# Fitting a nanobody to a mixed surface on a phage-related protein

The site on this bacterial phage-related protein posed a problem of mixed chemistry. Its helices and a neighboring strand set oily side chains beside acidic and basic ones, with an N-terminal loop at the edge. Covering hydrophobic surface generally helps a complex form, but taking water away from a charge is costly unless a partner replaces it.

The target sequence: MTDSKPVEFRGNSLDDLRAFPLSARREAGHQLDQVQSGQEPDDWKPMNTVGQGVKEIRIRDAAGAFRVIYVAKFADAVYVRHCFKKKTEKRPAKLIWTWLPSVTVTC

The starting binder, a nanobody: QVQLVESGGGLVQAEGSLRLSCLVSGDTFSDGAVGWYRQAPGKQREFVARIDYYGTPEYADSVRGRFTISKDNSKKTLYLQMGSLQPEDTAVYYCRLNFFFFYWGQGTQVTVSS

Predicted structure:
């Protein structure tokens, strides 16, 4: 039987993960367990602009959308770099500015 | 902060039964994957059984059908019901919690005599 890799947390990622609501923490644990065993998460996307081999675990929860940014290409560990709740969709503050020129043109 | 304490080991005759318990301190028991490993003298530690993050049991082929893993979240206790025990089941049995890190208990000795 092959052993799973451990997780190594970078920066504030462990504290941020511990701040997830219980259901999101449990789901993150489940997905990371799969990654620790050499599998891919159920719902992920590549984050190549952040770095080679960087991936994002996507977690949907009743409390919101959560993300875990990780790299698993190294033999010694799965490195978790960031954990965060995706902010609710908001209209940009500058949208009022963009809307205003549109209104001015029609008027 | 996480401590795991195994109990229930002892000496039992072949074909006998034992129930191991693992009491887990802290608030992570329900959140993590929990399981049992064993190590016989001179051998590597080997997987026995676990319950994953969603409550699904998994077993090593060598124990499937003879051992039953279960847990009680209200008591924060993991159990291993061992039946049809044989001398080759003799080992130190360890409880493990995986909640981002691996946490191990101290082990409990199980000895199966002929």
């Amino acid at each position: 039987m092959t052993d799973s890799k451990p997780v190594e947390f970078r920066g504030n990622s462990l504290d941020d993960l511990r701040a997830f609501p219980l259901s999101a923490r449990r789901e993150a644990g489940h997905q990371l367990d799969q990654v620790q065993s050499g599998q891919e998460p159920d719902d992920w996307k590549p984050m190549n602009t952040v770095g080679q081999g960087v991936k994002e675990i996507r977690i949907r929860d009743a409390a919101g959308a959560f993300r875990v940014i990780y790299v698993a290409k190294f033999a010694d560990a799965v490195y978790v770099r960031h954990c965060f709740k995706k902010k609710t969709e908001k209209r940009p503050a500058k949208l009022i500015w963009t809307w205003l020129p549109s209104v001015t043109v029609t008027c | 902060q996480v401590q795991l304490v195994e109990s229930g080991g002892g000496l039992v005759q072949a074909e006998g039964s034992l129930r191991l318990s693992c009491l887990v301190s802290g608030d992570t028991f329900s959140d993590g994957a929990v399981g049992w490993y064993r190590q016989a003298p001179g051998k590597q530690r080997e997987f026995v059984a676990r319950i994953d993050y969603y409550g699904t049991p998994e077993y090593a082929d060598s124990v499937r059908g003879r051992f039953t893993i279960s847990k009680d979240n209200s008591k924060k206790t993991l159990y291993l019901q061992m039946g049809s025990l044989q001398p080759e089941d003799t080992a130190v049995y360890y409880c493990r919690l995986n909640f981002f890190f691996f946490y191990w208990g101290q082990g409990t000795q199980v000895t199966v005599s002929s």

All structures and binding outcomes described here were computed, and none was measured. Residues are numbered sequentially along each chain, not by an antibody scheme. A script chose the substitutions, and each variant was built on and compared with the best design so far, the current lead.

## 1. R50A

Binder R50, in CDR2, formed a salt bridge with target D33. Replacing it with alanine made the nanobody less likely to bind, by the model. The variant could not be placed reliably on the target, but a reasonable inference is that alanine left the acidic D33 without its positive partner. R50 stayed.

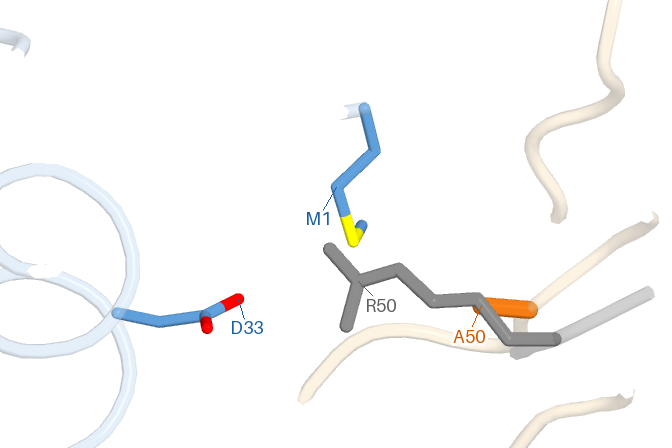
R50A near target M1 and D33, with the old side chain in gray, the new one in orange and target residues in blue. In every panel, a dashed line is a polar contact in that particular model; only those that persist from model to model count as bonds in the text.

## 2. F100Y

In CDR3, binder F100 lay against target F9, L17, G29 and L32. Tyrosine at this position was predicted to destabilize the complex, and the lead was unchanged. No dependable structure emerged. The substitution adds only a hydroxyl, which was probably hard to accommodate in a patch so poor in hydrogen-bonding partners.

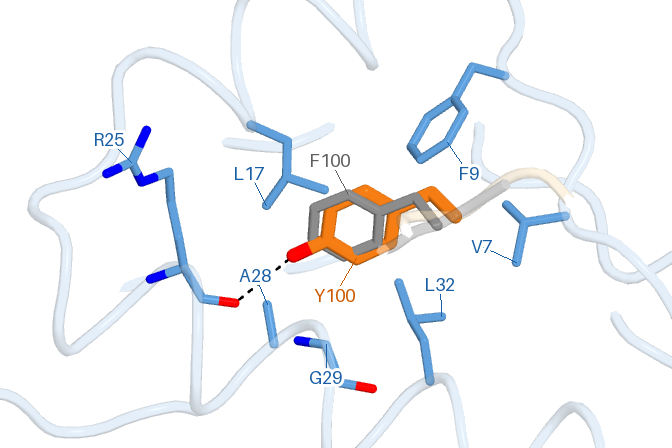
F100Y among target residues including F9, L17, G29 and L32.

## 3. Y103N

Binder Y103, also in CDR3, only grazed target R18. With asparagine there, the model judged binding less likely, so tyrosine was retained. The binding geometry was uncertain, and so faint a contact does not explain the loss. The ring may have helped support the CDR3 loop itself.

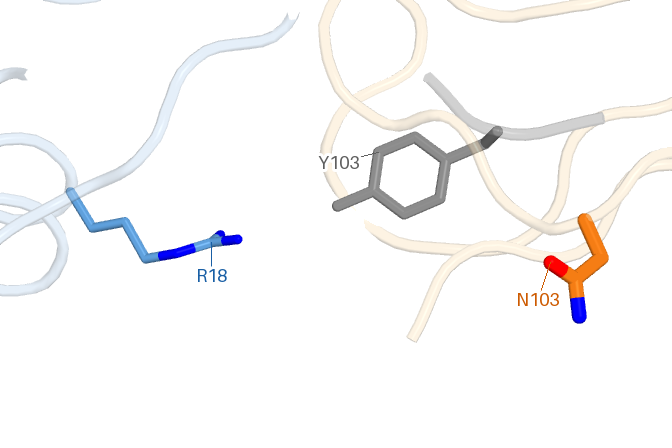
Y103N beside target R18, with the variant overlaid on the earlier design's pose.

## 4. Y54W

Binder Y54 in CDR2 hydrogen-bonded to target E27 and rested against H30. The change to tryptophan was predicted to destabilize the complex and was dropped. Its new contacts could not be assigned with confidence. Tryptophan is bulkier and lacks the hydroxyl, so it plausibly could not reproduce the bond to E27.

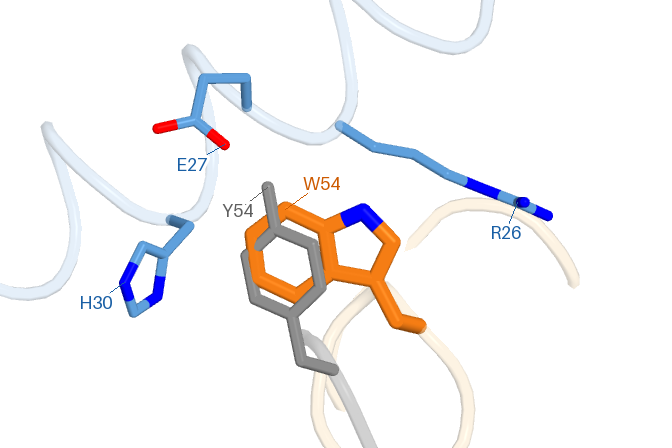
Y54W with target R26, E27 and H30.

## 5. Y53R

Next door, binder Y53 stretched along target R26, G29, H30 and D33. Arginine in its place made the nanobody more likely to bind, by the model, and this variant became the current lead.

R53 kept contact with target G29 and H30 and took over the D33 salt bridge from binder R50. Elsewhere, binder D52 met target H30, and binder F100 reached target R25. Arginine may have suited this helix because its long stem can lie along the surface while its tip finds an acid, though the neighboring adjustments could also have contributed.

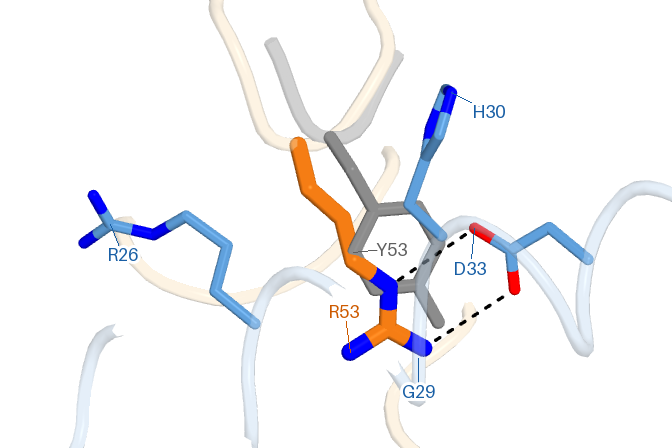
Y53R alongside target R26, G29, H30 and D33.

## 6. D52Y

Binder D52 in CDR2, now touching target H30, was changed to tyrosine. The predicted stability of the complex stayed about the same, and the current lead kept its aspartate.

Y52 leaned on target D33 and hydrogen-bonded to S37. However, binder R53 gave up target G29 and its D33 salt bridge and moved against the similarly charged target R26, which binder Y54 no longer touched. The gains and losses may have canceled.

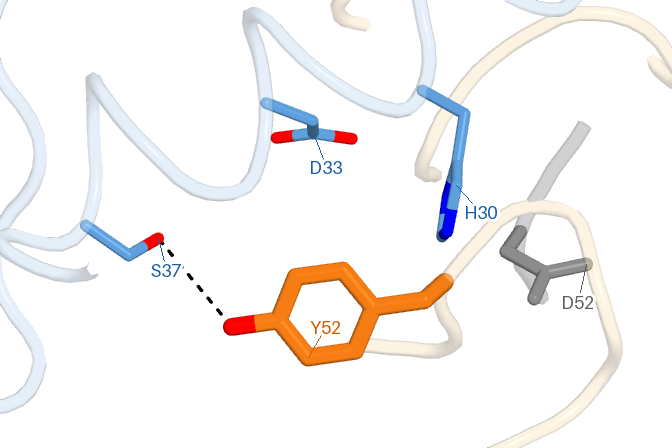
D52Y with target H30, D33 and S37.

## 7. F102E

Binder F102 in CDR3 contacted target S4, K5 and P6 in the N-terminal loop, as well as Q36. Glutamate here was predicted to stabilize the complex greatly, giving a new lead.

E102 itself merely brushed target S4, so its own contacts do not explain the gain. Across the interface, binder R50 recovered the salt bridge to target D33, and binder D31 settled against target R26. Binder R53 left target G29 and D33 and approached R26, while binder Y54 lost its R26 contact. The benefit may have come from this wider rearrangement.

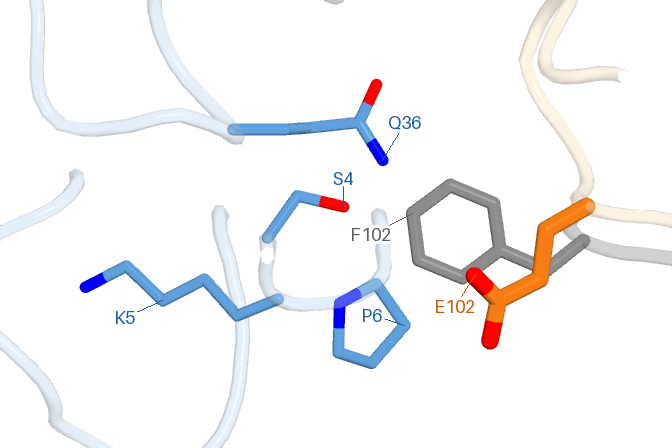
F102E near target S4, K5, P6 and Q36.

## 8. R96L and N98Q

This variant paired substitutions in CDR3, where binder R96 hydrogen-bonded to target S4 and binder N98 to target D33 and Q36. With leucine and glutamine in their respective places, the nanobody was far less likely to bind, by the model, and neither was kept.

No trustworthy arrangement was found. Leucine's side chain cannot hydrogen-bond, and glutamine's extra carbon could misplace the amide, but the effects of the substitutions cannot be separated.

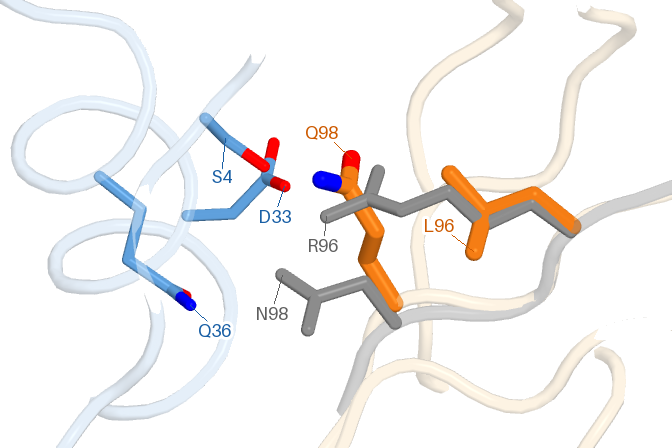
R96L and N98Q with target S4, D33 and Q36, the variant overlaid on the earlier design's pose.

## 9. T28L and E58R

Neither binder T28 in CDR1 nor binder E58 in CDR2 had a consistent contact with the target. Changing them to leucine and arginine was predicted to stabilize the complex, and both entered the current lead.

L28 still made no lasting contact, while R58 lightly touched target Q39. That is little to explain an improvement. The charge reversal might have helped near the target's acidic groups, but neither substitution was tested alone.

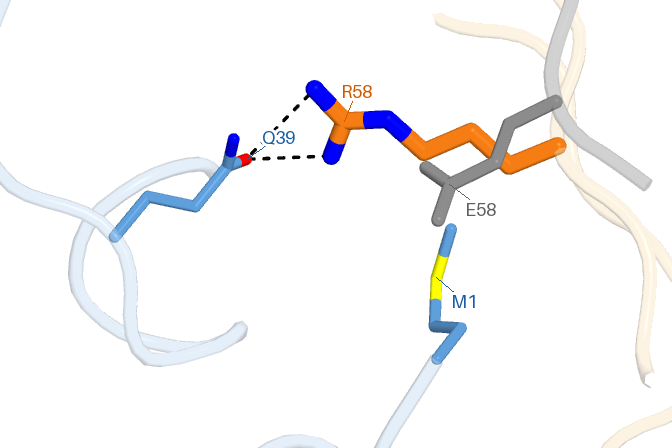
E58R with target M1 and Q39.

## 10. F99L

Binder F99 in CDR3 sat against target R26 and G29. Leucine made binding much less likely in the model and was discarded. L99 retained G29 but no longer reached R26. Glycine leaves an open spot on a helix, and a flat ring may cover it and the adjacent arginine better than a shorter, branched side chain.

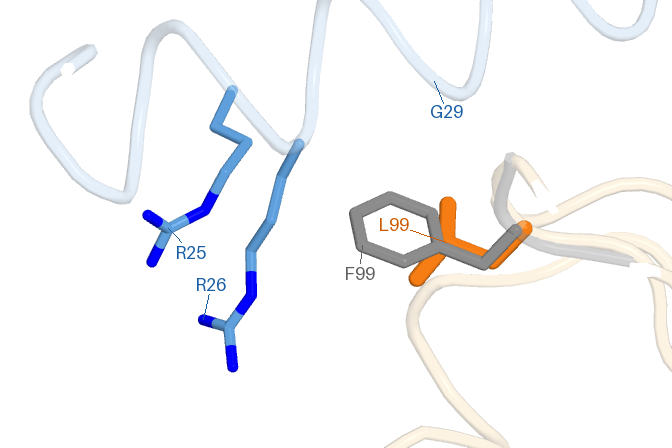
F99L beside target R25, R26 and G29.

## 11. F100M

By now, binder F100 nestled among target F9, L17, R25, A28, G29 and L32. A large destabilization was predicted when methionine replaced it, so phenylalanine stayed. M100 held on to only F9 and L17. Together with the tyrosine result, this suggested that the patch favored both a nonpolar side chain and the broad shape of a ring.

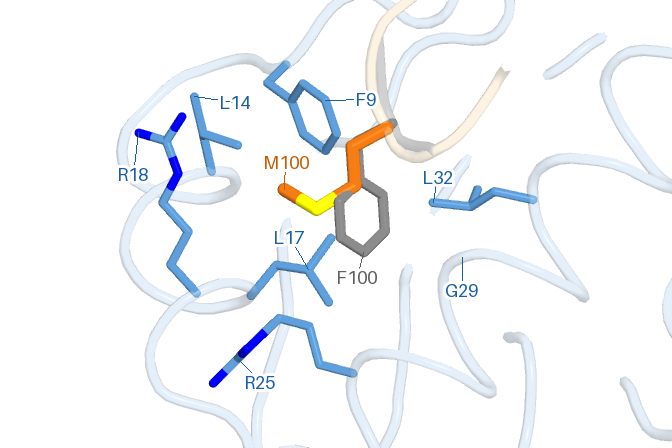
F100M among target residues including F9, L17, R25, G29 and L32.

## 12. F99W

Binder F99, still against target R26 and G29, was next changed to tryptophan. By the model, this variant was far less likely to bind, and the current lead stood.

W99 kept those contacts and added target R25, but neighboring binder F100 lost target A28. The larger ring may have nudged its neighbor out of place. With leucine also disfavored, the position appeared to need a close match in size and shape.

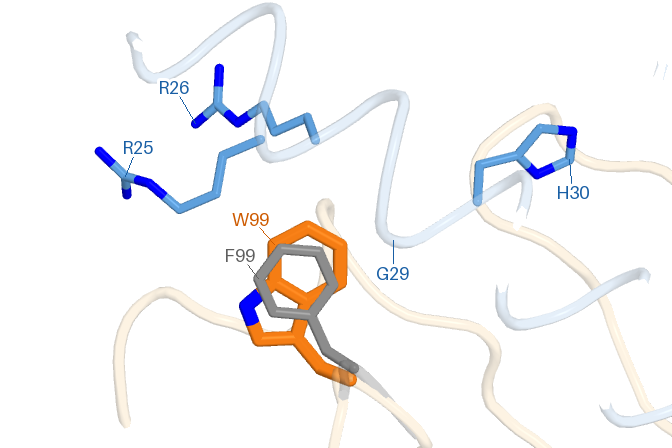
F99W with target R25, R26, G29 and H30.

## 13. D31K

In the current lead, binder D31 in CDR1 lay against target R26 and formed a salt bridge with it. Lysine was predicted to destabilize the complex severely and was not adopted. The model gave no reliable placement, but exchanging an attraction for a likely repulsion beside the target's arginines is a plausible cause.

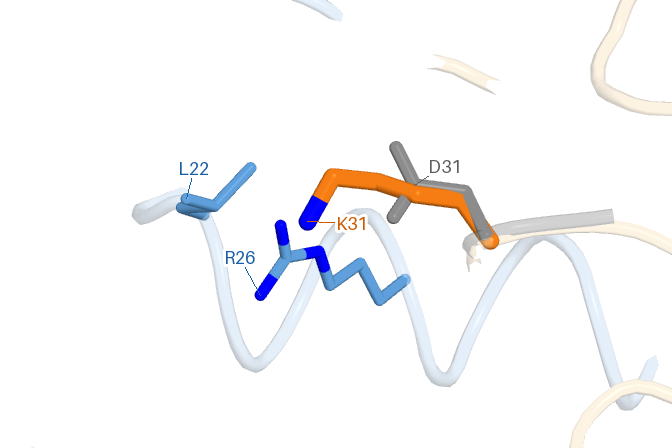
D31K near target L22 and R26, with the variant overlaid on the earlier design's pose.

## 14. D31P

The same binder aspartate, paired with target R26, was then replaced by proline. Modelled binding again became far less likely, leaving D31 in place. The geometry was unresolved here too. Proline adds no positive charge, so the lost salt bridge is the simplest explanation common to both variants, although proline may also have distorted CDR1.

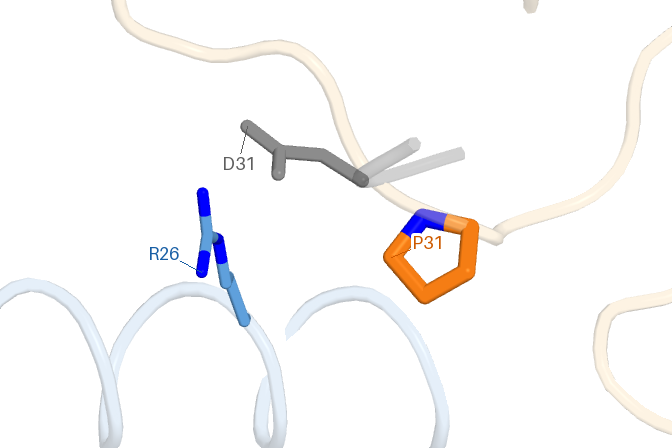
D31P beside target R26.

## 15. A33N

Binder A33 in CDR1 made only glancing contact with target D33. Asparagine was predicted to destabilize the complex, and alanine remained.

This happened even though N33 pressed against target D33 and hydrogen-bonded to it, so the contacts alone do not account for the result. That aspartate already had partners in binder R50 and N98, and another polar group may not have repaid the cost of shedding its water.

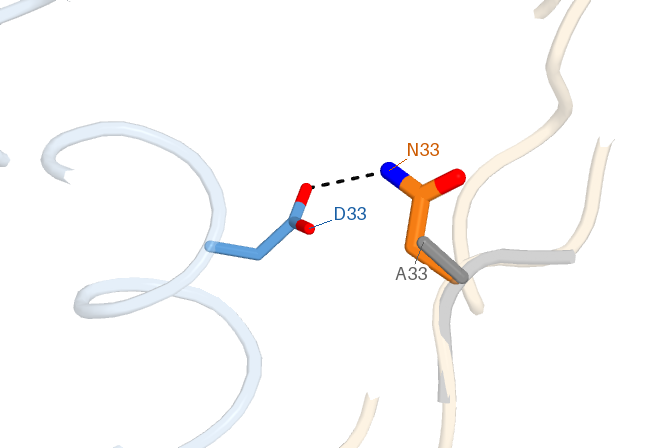
Binder substitution A33N with target D33.

## 16. E102F

Binder E102, just brushing target S4, was returned to the original phenylalanine. The nanobody became more likely to bind, by the model, and the reversal was kept.

F102 rested on target K5 and P6, and binder framework residue Y37 gained contact with target D3, so better coverage of the N-terminal loop may have helped. Yet the opposite substitution had been strongly favored in variant 7. L28 and R58 had arrived in between, which suggests that the preference depended on context, though the contacts do not establish why.

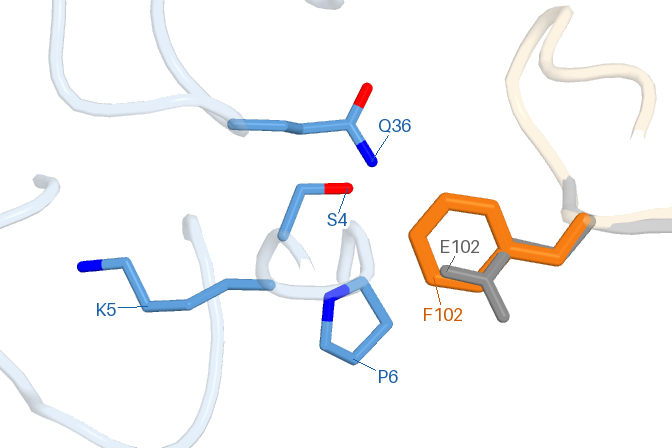
E102F near target S4, K5, P6 and Q36.

## The resulting design and what this target wants

Variant 16 was the best design overall: QVQLVESGGGLVQAEGSLRLSCLVSGDLFSDGAVGWYRQAPGKQREFVARIDRYGTPRYADSVRGRFTISKDNSKKTLYLQMGSLQPEDTAVYYCRLNFFFFYWGQGTQVTVSS

It differed from the start by T28L, Y53R and E58R. The model placed it confidently and judged it far more likely to bind than the starting nanobody.

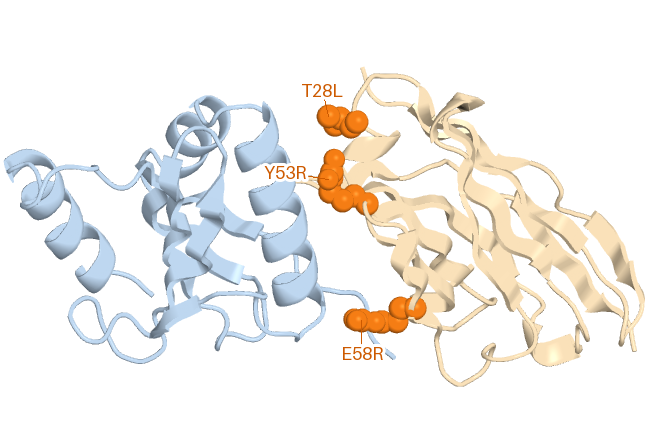
The whole final complex, with the target in pale blue, the binder in pale orange and side chains that differ from the start as orange spheres.

The predictions favored an aromatic center in CDR3. Binder F100 covered the hydrophobic patch around target F9, L17 and L32, while binder F99 lay over target R25, R26 and G29. Phenylalanine beat every alternative tried at these positions. Binder F101 also touched target F9 and L14 but was never varied.

Around that center, the predictions favored matched polar partners: an acid at binder position 31 for target R26, arginine at 50 for target D33, and tyrosine at 54 for target E27. Binder R96 and N98, tested only together, supplied hydrogen bonds to target S4, D33 and Q36. Arginine was preferred to tyrosine at binder position 53, although it ended near a like charge. Binder L28 and R58 helped as a pair, with R58 finally hydrogen-bonding to target Q39, while position 102 had no fixed preference.

The changes to avoid, by the model, were resizing the central rings or making them polar, removing those charged and hydrogen-bonding partners, and putting asparagine in place of binder A33 or Y103.